# Designing a helical minibinder against an oxidized purine nucleoside triphosphate hydrolase

The target is an oxidized purine nucleoside triphosphate hydrolase from Endogonaceae, a family of fungi. Enzymes of this kind break down damaged nucleotides before they can be built into DNA. The binder is a minibinder of 63 residues.

Target sequence: MTEVRIASKKIFTLVLLHIEAQKKILLGFKKRGFGADRYNGFGGKVEAGETIEAAAYRELEEEAGITTDVLEKVGLLWFTFRGDTKGLEVHVFRAASYNGVPMESEEMKPQWFPTSEIPFSQMWADDHHWFPLFLSGKKFVGKFHFLEDQVTITGKVLDVVDELPEGFDIGIDSC

Starting binder sequence: QLLSPLQFRSALRMEYMAAREAGLVDGGDDAIDELYEFMDEFIDPNAEYTREDVMEALRRLLQ

Co-folded model of the target and the binder:
């Protein structure tokens, strides 16, 4: 039995731009590195001295070339991977509008999808579990454990909540 | 028989991690970075791959 003992966490942001009136969502095709060859929202690692919210705004502009006036925190996700002692704490934000024109970057190629045609088979395997909650305006907290292949999920907890917690506690949330 | 870029990444990662556990990969924590760098350079998002391609890629990584 291979137990995953999580010793530290990294904090990430994930921004999903959802234009509800037009029934569309902006995703990006990740071109390199962790999660490459998948569609995802826009985000990345929170840098030293940066707030989580500031990182969410910064990454949206860096990866998609757009800004937004308001981000709403809507989800909190915990990811663990077999063979890795670092957990990923992902803060999920919703943007309902944007300024500028989506532009390809070195990391991402933005693309609009109808909300009825979200390409889940080309996304991280957790997404199809919580995207329906996101699209219906629910707040959610989820935990997902992946195998080394970064495809197979062997542990899942997903809850709708009224208020999001501040983050995950490694000692409590990793077991 | 044909693997998409995503399936290729998954298959290669599995083989590389098995090789690492067996002691065939030099370098500790840097090994994962080397894998990502290799995959970023090797993989064409418009291509398809075979299982033989996975094993050839692994061979190059293990040299």
């Amino acid at each position: 039995m291979t137990e995953v003992r999580i010793a530290s966490k990294k904090i990430f942001t994930l921004v999903l731009l959802h234009i509800e009136a037009q029934k569309k969502i902006l995703l990006g095709f990740k071109k390199r590195g962790f999660g490459a060859d998948r569609y995802n929202g826009f985000g990345g690692k929170v840098e030293a001295g940066e707030t989580i919210e500031a990182a969410a705004y910064r990454e949206l502009e860096e990866e998609a070339g757009i800004t937004t006036d308001v981000l709403e925190k809507v989800g909190l996700l915990w990811f663990t991977f077999r063979g890795d002692t670092k957990g990923l704490e992902v803060h999920v934000f919703r943007a309902a509008s944007y300024n500028g024109v989506p532009m390809e970057s070195e990391e991402m190629k933005p693309q609009w999808f109808p909300t009825s045609e979200i390409p889940f088979s080309q996304m991280w395997a957790d997404d199809h579990h919580w995207f329906p909650l996101f699209l219906s305006g629910k707040k959610f907290v989820g935990k997902f454990h992946f195998l080394e292949d970064q495809v197979t999920i062997t542990g899942k907890v997903l809850d709708v909540v009224d208020e999001l917690p501040e983050g995950f506690d490694i000692g409590i949330d990793s077991c | 028989q044909l693997l998409s870029p995503l399936q290729f990444r998954s298959a290669l990662r599995m083989e590389y991690m098995a090789a690492r556990e067996a002691g065939l990969v030099d370098g500790g924590d840097d090994a994962i970075d080397e894998l990502y760098e290799f995959m970023d350079e090797f993989i064409d998002p418009n291509a398809e791959y075979t299982r033989e391609d996975v094993m050839e890629a692994l061979r190059r990584l293990l040299q």

The site combines strand residues (Lys10, Asp37, Arg38, Lys86) with loop residues: Met1 and Thr2, the stretch from Lys31 to Ala36, the stretch from Arg82 to Thr85, and the stretch from Glu148 to Val151. It is rich in charge of both signs, with greasy patches such as Phe34 in between.

Every structure and verdict below is a computer model's opinion of the interface, not a laboratory measurement. Each design changes the parent sequence, meaning the best design so far.

## Design 1: Met14→Val

Residue 14 of the binder lies in helix 1. The model has no trustworthy placement for the starting binder, so the contacts of Met14 cannot be read. Which direction does the affinity for the target move with Met14→Val?

Prediction: Upward, by a clear margin. Val14 now packs against the target's Asp149. A shorter greasy side chain may fit better here, though without a reliable earlier pose this is tentative. Val14 joins the parent sequence.

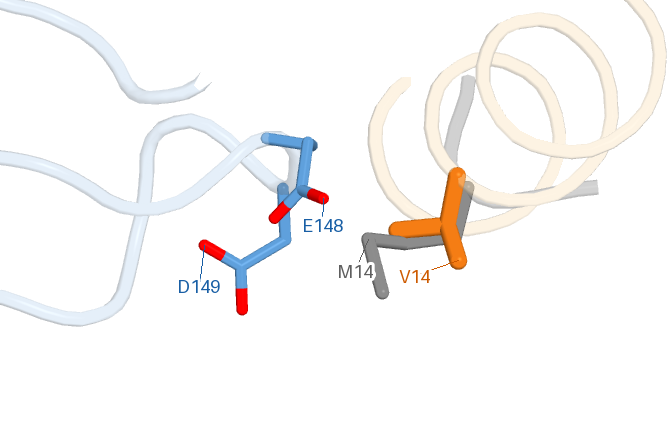
Close-up of Met14→Val with target residues Glu148 and Asp149; the old side chain is gray, the new one orange and the target's residues blue. Here and below, any dashes link polar atoms that lie close in one sampled model; the text goes by what most predictions agree on, which may be fewer bonds.

## Design 2: Ile32→Asp

Ile32, in helix 2 of the binder, has no steady contact with the target. The mutation replaces a greasy side chain with an acidic one. Does Ile32→Asp strengthen how the binder holds onto the target?

Prediction: Yes, it strengthens binding, and by a large margin. Asp32 forms a salt bridge with the target's Lys86, although it also sits near Asp84, which carries the same charge. The likely reason is that a polar side chain suits these charged surroundings better than a greasy one. Asp32 is carried forward.

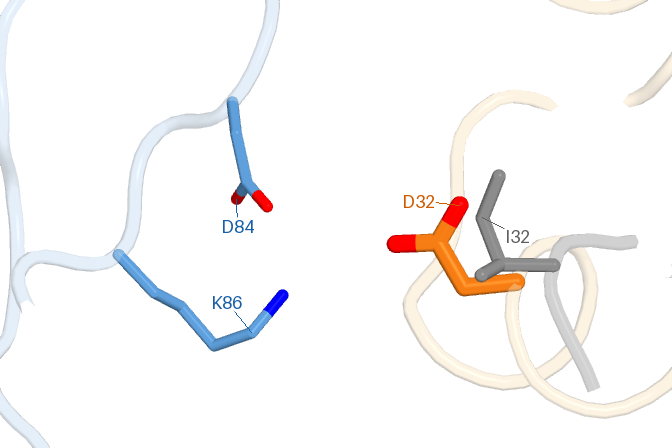
Close-up of Ile32→Asp with target residues Asp84 and Lys86.

## Design 3: Arg20→Ile / Asp40→Glu

Two binder positions change together. Arg20, in helix 1, only grazes the target's Gly83. Asp40, in helix 2, packs against Arg32 and hydrogen-bonds to the backbone of Gly33. State whether Arg20→Ile / Asp40→Glu is favourable or unfavourable for binding.

Prediction: Unfavourable, strongly so. Ile20 loses its slight contact, while Glu40 keeps both of the contacts Asp40 had. These small changes do not explain so large a drop, and the pair cannot be separated here. The parent sequence stays.

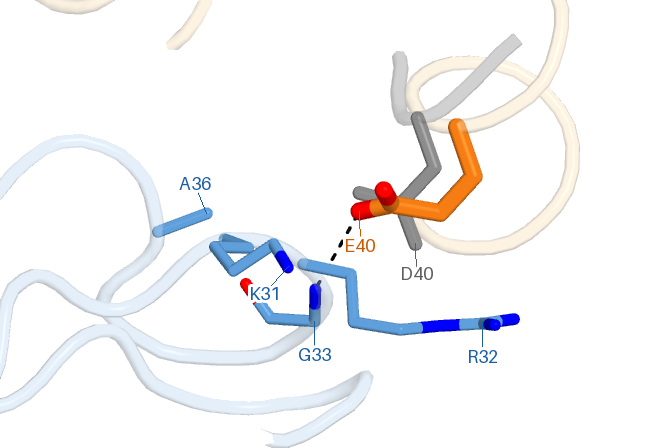
Close-up of Asp40→Glu with target residues Lys31, Arg32, Gly33 and Ala36.

## Design 4: Gly28→Ser

Gly28 sits in the binder's loop between the helices and has no steady contact with the target. Serine adds a small polar side chain. Which direction does the affinity for the target move with Gly28→Ser?

Prediction: Nowhere; it stays put. Ser28 does not reach the target either, which probably explains the flat result. The parent sequence is unchanged.

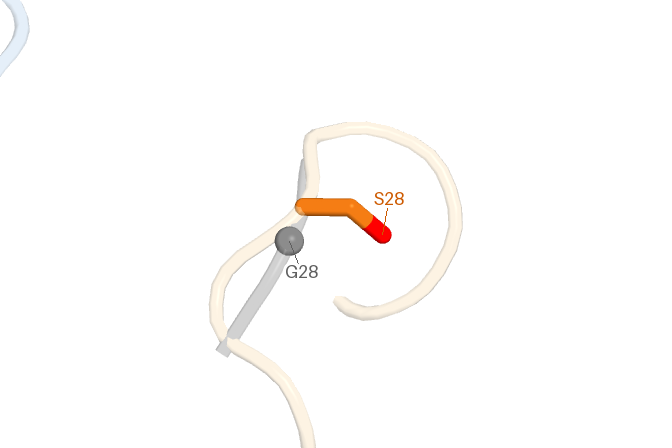
Close-up of Gly28→Ser, with no target residue close enough to be drawn.

## Design 5: Asp29→Trp

Asp29, at the start of the binder's helix 2, forms a salt bridge with the target's Lys86. Tryptophan is much larger and carries no charge. Does Asp29→Trp strengthen how the binder holds onto the target?

Prediction: No, binding gets much weaker, and the model no longer places the binder with confidence. Trp29 cannot supply the negative charge that pairs with Lys86, which is a likely part of the loss. The parent sequence keeps Asp29.

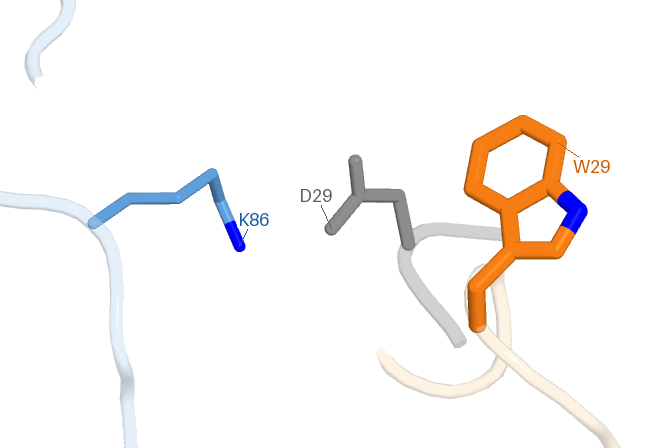
Close-up of Asp29→Trp with target residue Lys86.

## Design 6: Pro5→Leu / Leu6→Met

These neighbours sit where the binder's first loop runs into helix 1. Pro5 lightly touches the target's Asp37, and Leu6 packs against Asp37 and Arg38. State whether Pro5→Leu / Leu6→Met is favourable or unfavourable for binding.

Prediction: Neither; it looks neutral. Leu5 now packs on Asp37, while Met6 keeps only Arg38. One greasy residue seems to take over the contact the other gives up. The parent sequence stays.

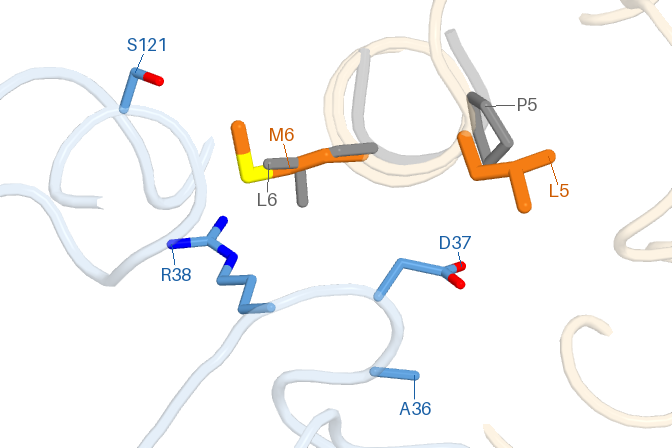
Close-up of Pro5→Leu / Leu6→Met with target residues Ala36, Asp37, Arg38 and Ser121.

## Design 7: Asp32→Asn

Asp32 of the binder bridges to the target's Lys86 and lies near the like-charged Asp84. Asparagine is similar in size and still polar, but neutral. Which direction does the affinity for the target move with Asp32→Asn?

Prediction: Nowhere; it stays roughly level. Asn32 loses the salt bridge and only brushes Asp84, and Val14 of the binder no longer packs on Glu148. Losing the attraction to Lys86 may be offset by losing the repulsion from Asp84. Polarity, more than charge, seems to be what this position needs. The parent sequence keeps Asp32.

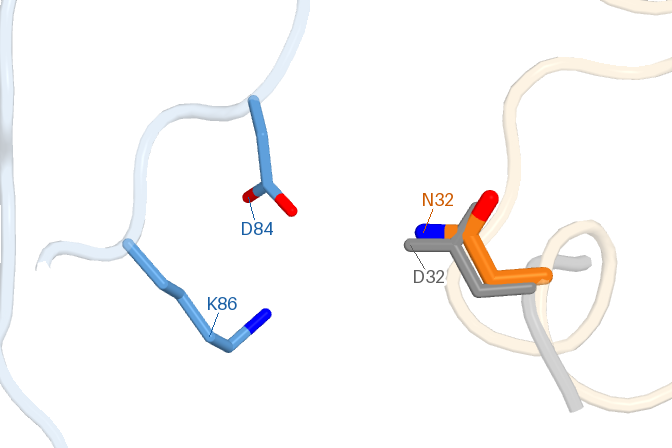
Close-up of Asp32→Asn with target residues Asp84 and Lys86.

## Design 8: Arg13→Tyr / Asp40→Val

Arg13, in the binder's helix 1, hydrogen-bonds to the backbone of the target's Glu148 and packs on Gln150. Asp40 packs on Arg32 and hydrogen-bonds to the backbone of Gly33. Does Arg13→Tyr / Asp40→Val strengthen how the binder holds onto the target?

Prediction: No, binding gets far weaker, and no reliable pose remains. A valine side chain cannot form the hydrogen bond that Asp40 makes, which may contribute, but the two mutations are not tested apart. Neither is kept.

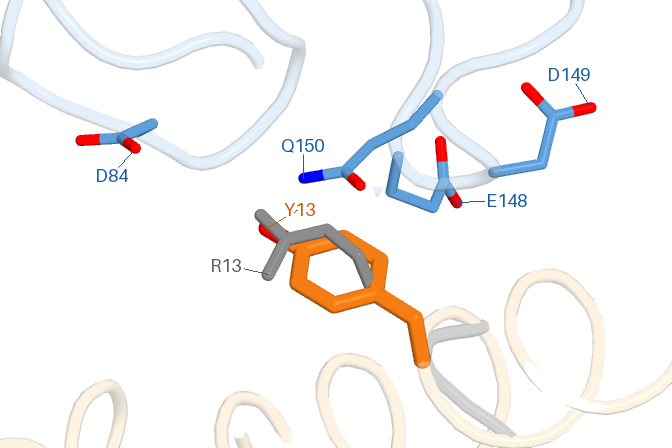
Close-up of Arg13→Tyr, laid onto the earlier design's pose, with target residues Asp84, Glu148, Asp149 and Gln150.

## Design 9: Arg13→His / Gly28→Ser

Arg13 again starts with its hydrogen bond to the backbone of Glu148 and its packing on Gln150. Gly28, in the loop, touches nothing on the target. State whether Arg13→His / Gly28→Ser is favourable or unfavourable for binding.

Prediction: Favourable, by a clear margin. His13 keeps both contacts and adds a hydrogen bond to Gln150, while Ser28 still touches nothing. Gly28→Ser alone is neutral in this same parent sequence, so the gain probably comes from His13 and its extra polar contact. Both mutations are carried forward.

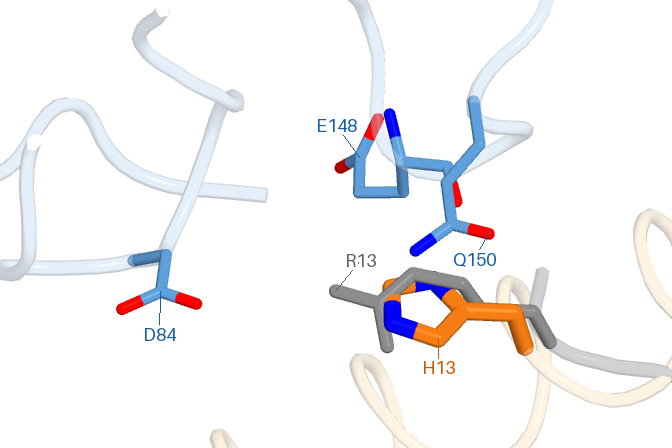
Close-up of Arg13→His with target residues Asp84, Glu148 and Gln150.

## Design 10: Leu6→Phe / Met17→Tyr

Both positions are in the binder's helix 1. Leu6 packs on the target's Asp37 and Arg38, and Met17 packs on Gly83 and Glu148. Both replacements are aromatic. Which direction does the affinity for the target move with Leu6→Phe / Met17→Tyr?

Prediction: Downward, by a large margin. Yet Phe6 adds a contact with Val151, and Tyr17 adds packing and a hydrogen bond to Asp84. The one listed loss is Glu21 of the binder coming away from Met1. The contacts do not account for the result; the added bulk may fit poorly. The parent sequence stays.

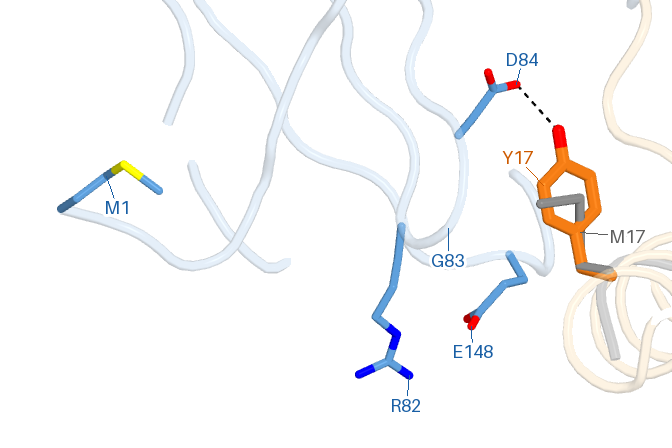
Close-up of Met17→Tyr with target residues Met1, Arg82, Gly83, Asp84 and Glu148.

## Design 11: Met17→Glu / Arg20→Tyr

Met17 of the binder packs on the target's Gly83 and Glu148. One turn along the helix, Arg20 now forms a salt bridge with Asp84, despite the like charge of nearby Lys86. Does Met17→Glu / Arg20→Tyr strengthen how the binder holds onto the target?

Prediction: No, binding gets far weaker, and the pose is no longer dependable. Glu17 would bring negative charge towards Glu148, and Tyr20 lacks the positive charge that pairs with Asp84. Either could hurt, and the design does not say which matters more. The parent sequence stays.

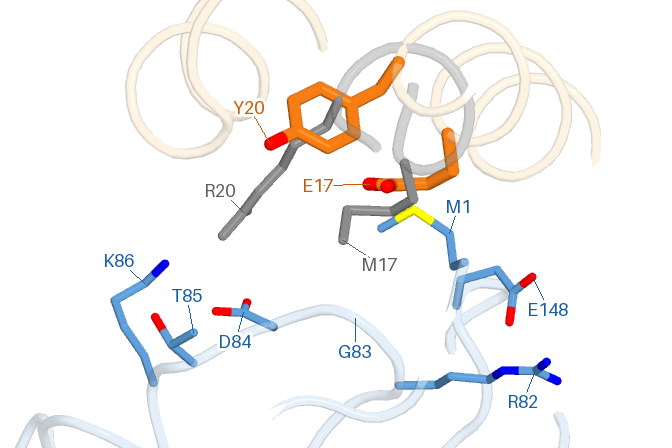
Close-up of Met17→Glu / Arg20→Tyr with target residues Met1, Arg82, Gly83, Asp84, Thr85, Lys86 and Glu148.

## Design 12: Asp29→Asn

In the current parent sequence, the binder's Asp29 forms salt bridges with both Lys10 and Lys86 of the target. Asparagine keeps the approximate size and removes the charge. State whether Asp29→Asn is favourable or unfavourable for binding.

Prediction: Unfavourable, plainly so. Asn29 only grazes the two lysines. With size nearly unchanged, the missing negative charge is the likely cause. Asp29 stays.

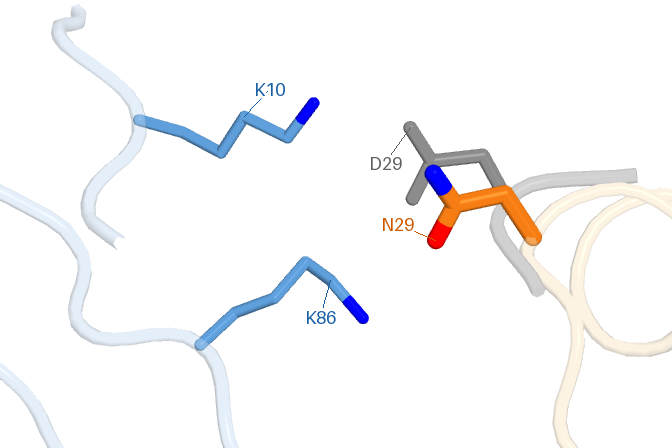
Close-up of Asp29→Asn with target residues Lys10 and Lys86.

## Design 13: Asp40→Arg

Asp40 of the binder packs on the target's Arg32 and hydrogen-bonds to the backbone of Gly33. Arginine is longer and reverses the charge. Which direction does the affinity for the target move with Asp40→Arg?

Prediction: Downward, by a large margin, with no dependable pose left. A positive side chain facing Arg32 probably meets repulsion where Asp40 met attraction. Asp40 stays.

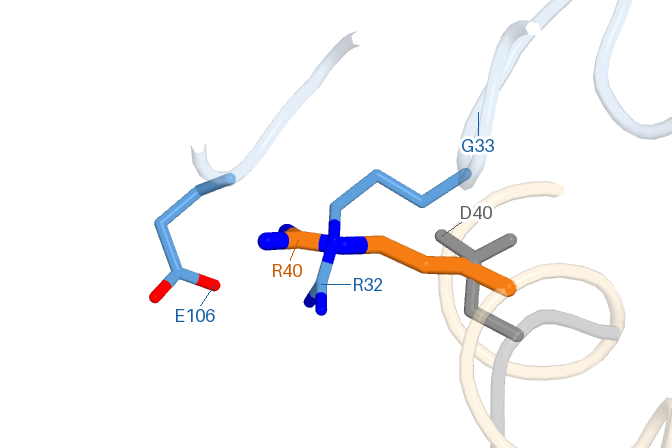
Close-up of Asp40→Arg, laid onto the earlier design's pose, with target residues Arg32, Gly33 and Glu106.

## Design 14: Ala18→Ser / Tyr36→Phe

Ala18, in the binder's helix 1, lightly touches the target's Met1. Tyr36, in helix 2, packs on Gly33 and Phe34 and hydrogen-bonds to Gln150. Does Ala18→Ser / Tyr36→Phe strengthen how the binder holds onto the target?

Prediction: No, binding gets far weaker. Phe36 keeps the packing but has no hydroxyl group, so the hydrogen bond to Gln150 is gone; Ser18 loses its light touch. The missing hydrogen bond is a plausible cause, though the mutations are not separated. The parent sequence stays.

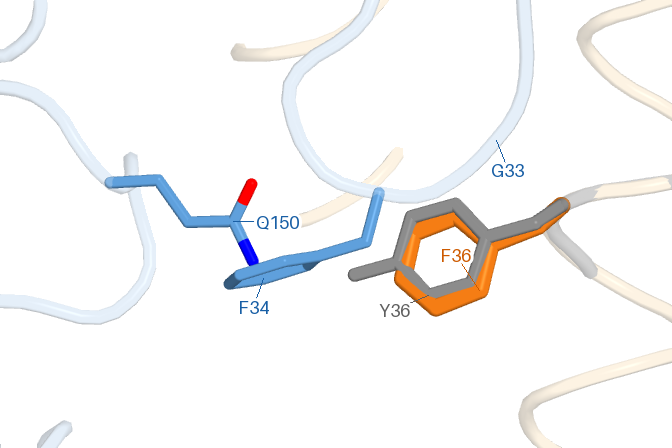
Close-up of Tyr36→Phe with target residues Gly33, Phe34 and Gln150.

## Design 15: Pro5→Leu / Arg9→Ala

Pro5 of the binder barely meets the target's Asp37. Arg9, in helix 1, packs on Ala36 and Asp37 and forms a salt bridge with Asp37. State whether Pro5→Leu / Arg9→Ala is favourable or unfavourable for binding.

Prediction: Unfavourable, strongly so, and the pose is lost. Alanine is too short and has no charge to pair with Asp37. Since Pro5→Leu is tolerated alongside Leu6→Met, Arg9→Ala is the likelier culprit, but this is not isolated. The parent sequence stays.

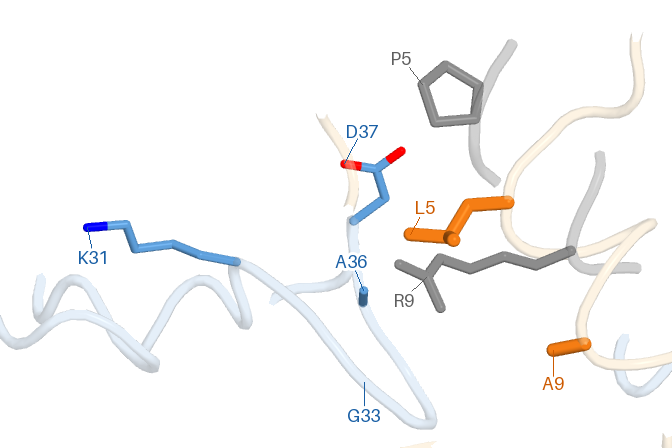
Close-up of Pro5→Leu / Arg9→Ala with target residues Lys31, Gly33, Ala36 and Asp37.

## Design 16: Arg20→Glu

Arg20 of the binder is tested alone. It forms a salt bridge with the target's Asp84 and lies near Lys86. Which direction does the affinity for the target move with Arg20→Glu?

Prediction: Downward, by a large margin. Glu20 has no steady contact, and Glu21 of the binder also loses its packing on Met1. Reversing the charge probably turns attraction to Asp84 into repulsion. Arg20 stays.

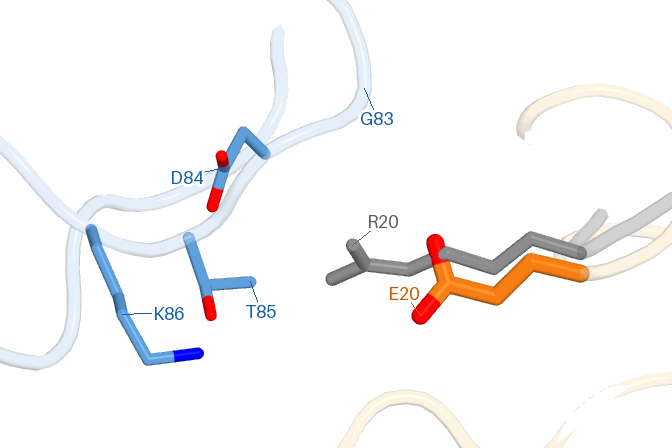
Close-up of Arg20→Glu with target residues Gly83, Asp84, Thr85 and Lys86.

## Design 17: Arg9→Leu / Arg20→Val

Both arginines of the binder's helix 1 change to greasy residues. Arg9 pairs with the target's Asp37 and packs on Ala36; Arg20 pairs with Asp84. Does Arg9→Leu / Arg20→Val strengthen how the binder holds onto the target?

Prediction: No, binding gets far weaker, and no convincing pose remains. Neither new side chain can form a salt bridge, which likely matters, but the share of each is unknown. The parent sequence stays.

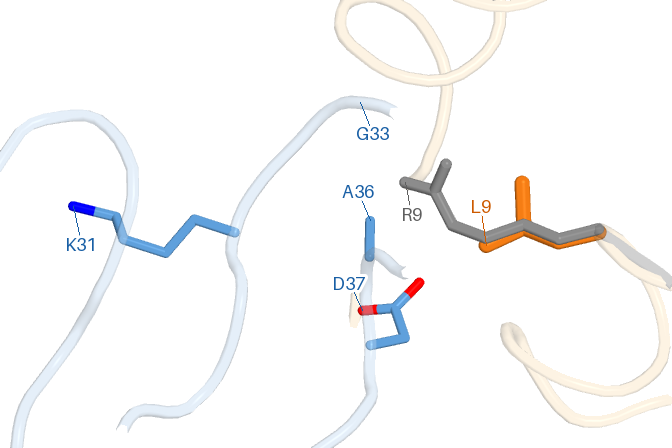
Close-up of Arg9→Leu, laid onto the earlier design's pose, with target residues Lys31, Gly33, Ala36 and Asp37.

## Design 18: Ile43→Val

Ile43 lies in a loop after the binder's helix 2 and only skims the target's Asp37. Valine is slightly smaller and equally greasy. State whether Ile43→Val is favourable or unfavourable for binding.

Prediction: Neither; it looks neutral. Val43 makes the same faint contact, as expected from so similar a side chain at the edge of the interface. The parent sequence stays.

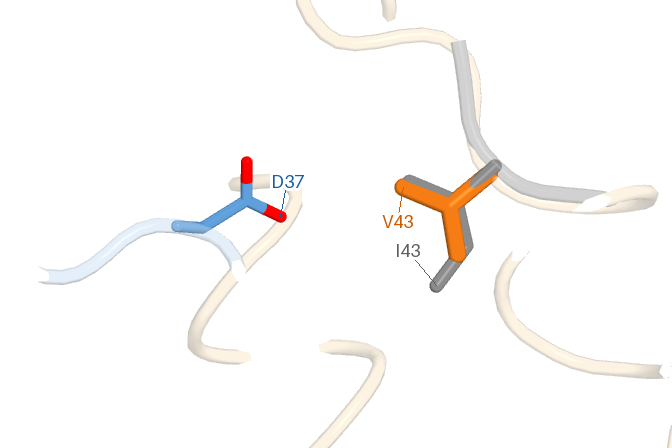
Close-up of Ile43→Val with target residue Asp37.

## The best design

The best design overall is the one from Arg13→His / Gly28→Ser, which also carries Met14→Val and Ile32→Asp. It is predicted to bind far better than the starting design, and its modelled interface is confident.

Final binder sequence: QLLSPLQFRSALHVEYMAAREAGLVDGSDDADDELYEFMDEFIDPNAEYTREDVMEALRRLLQ

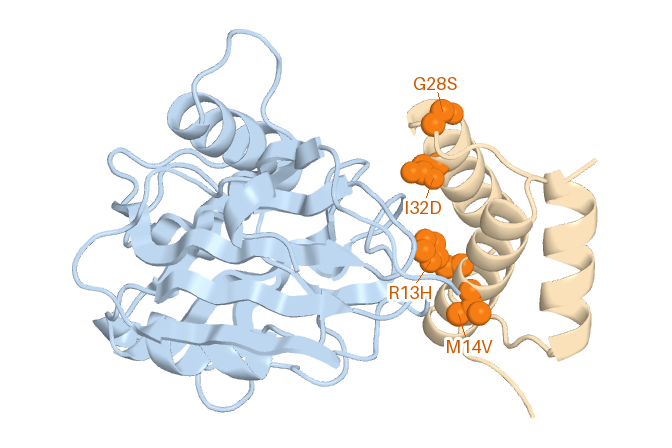
The whole final complex, with the target pale blue, the binder pale orange, and the side chains that differ from the start as orange spheres.

## What this target wants from a binder

The predictions favour matching charge to charge. Asp29 answers the target's Lys10 and Lys86, and both replacements tested alone are predicted to weaken binding. Arg20 answers Asp84; reversing its charge is badly unfavourable, and every other design that removes it also falls. Arg9 appears to do the same for Asp37, though it is only ever changed alongside another residue.

Asp40 suits Arg32 and the backbone of Gly33, and a positive charge there is to be avoided. Glutamate keeps the contacts but appears only in a failing pair, so its own effect is open. Position 32 favours a polar side chain: aspartate and asparagine rank alike, and both suit the site better than isoleucine.

Near Glu148 to Gln150, the predictions favour histidine at 13 and a small greasy valine at 14. Tyr36 is best kept for its packing on Phe34 and its hydrogen bond to Gln150, with some doubt because its loss is tested only in a pair. Leu6 and Met17 supply greasy packing; enlarging both together is unfavourable, for reasons the contacts leave unclear.

Positions 28 and 43 tolerate the small changes tried, so they offer little to gain. The main things to avoid are greasy or wrongly charged side chains where the target presents Lys10, Arg32, Asp84 or Lys86.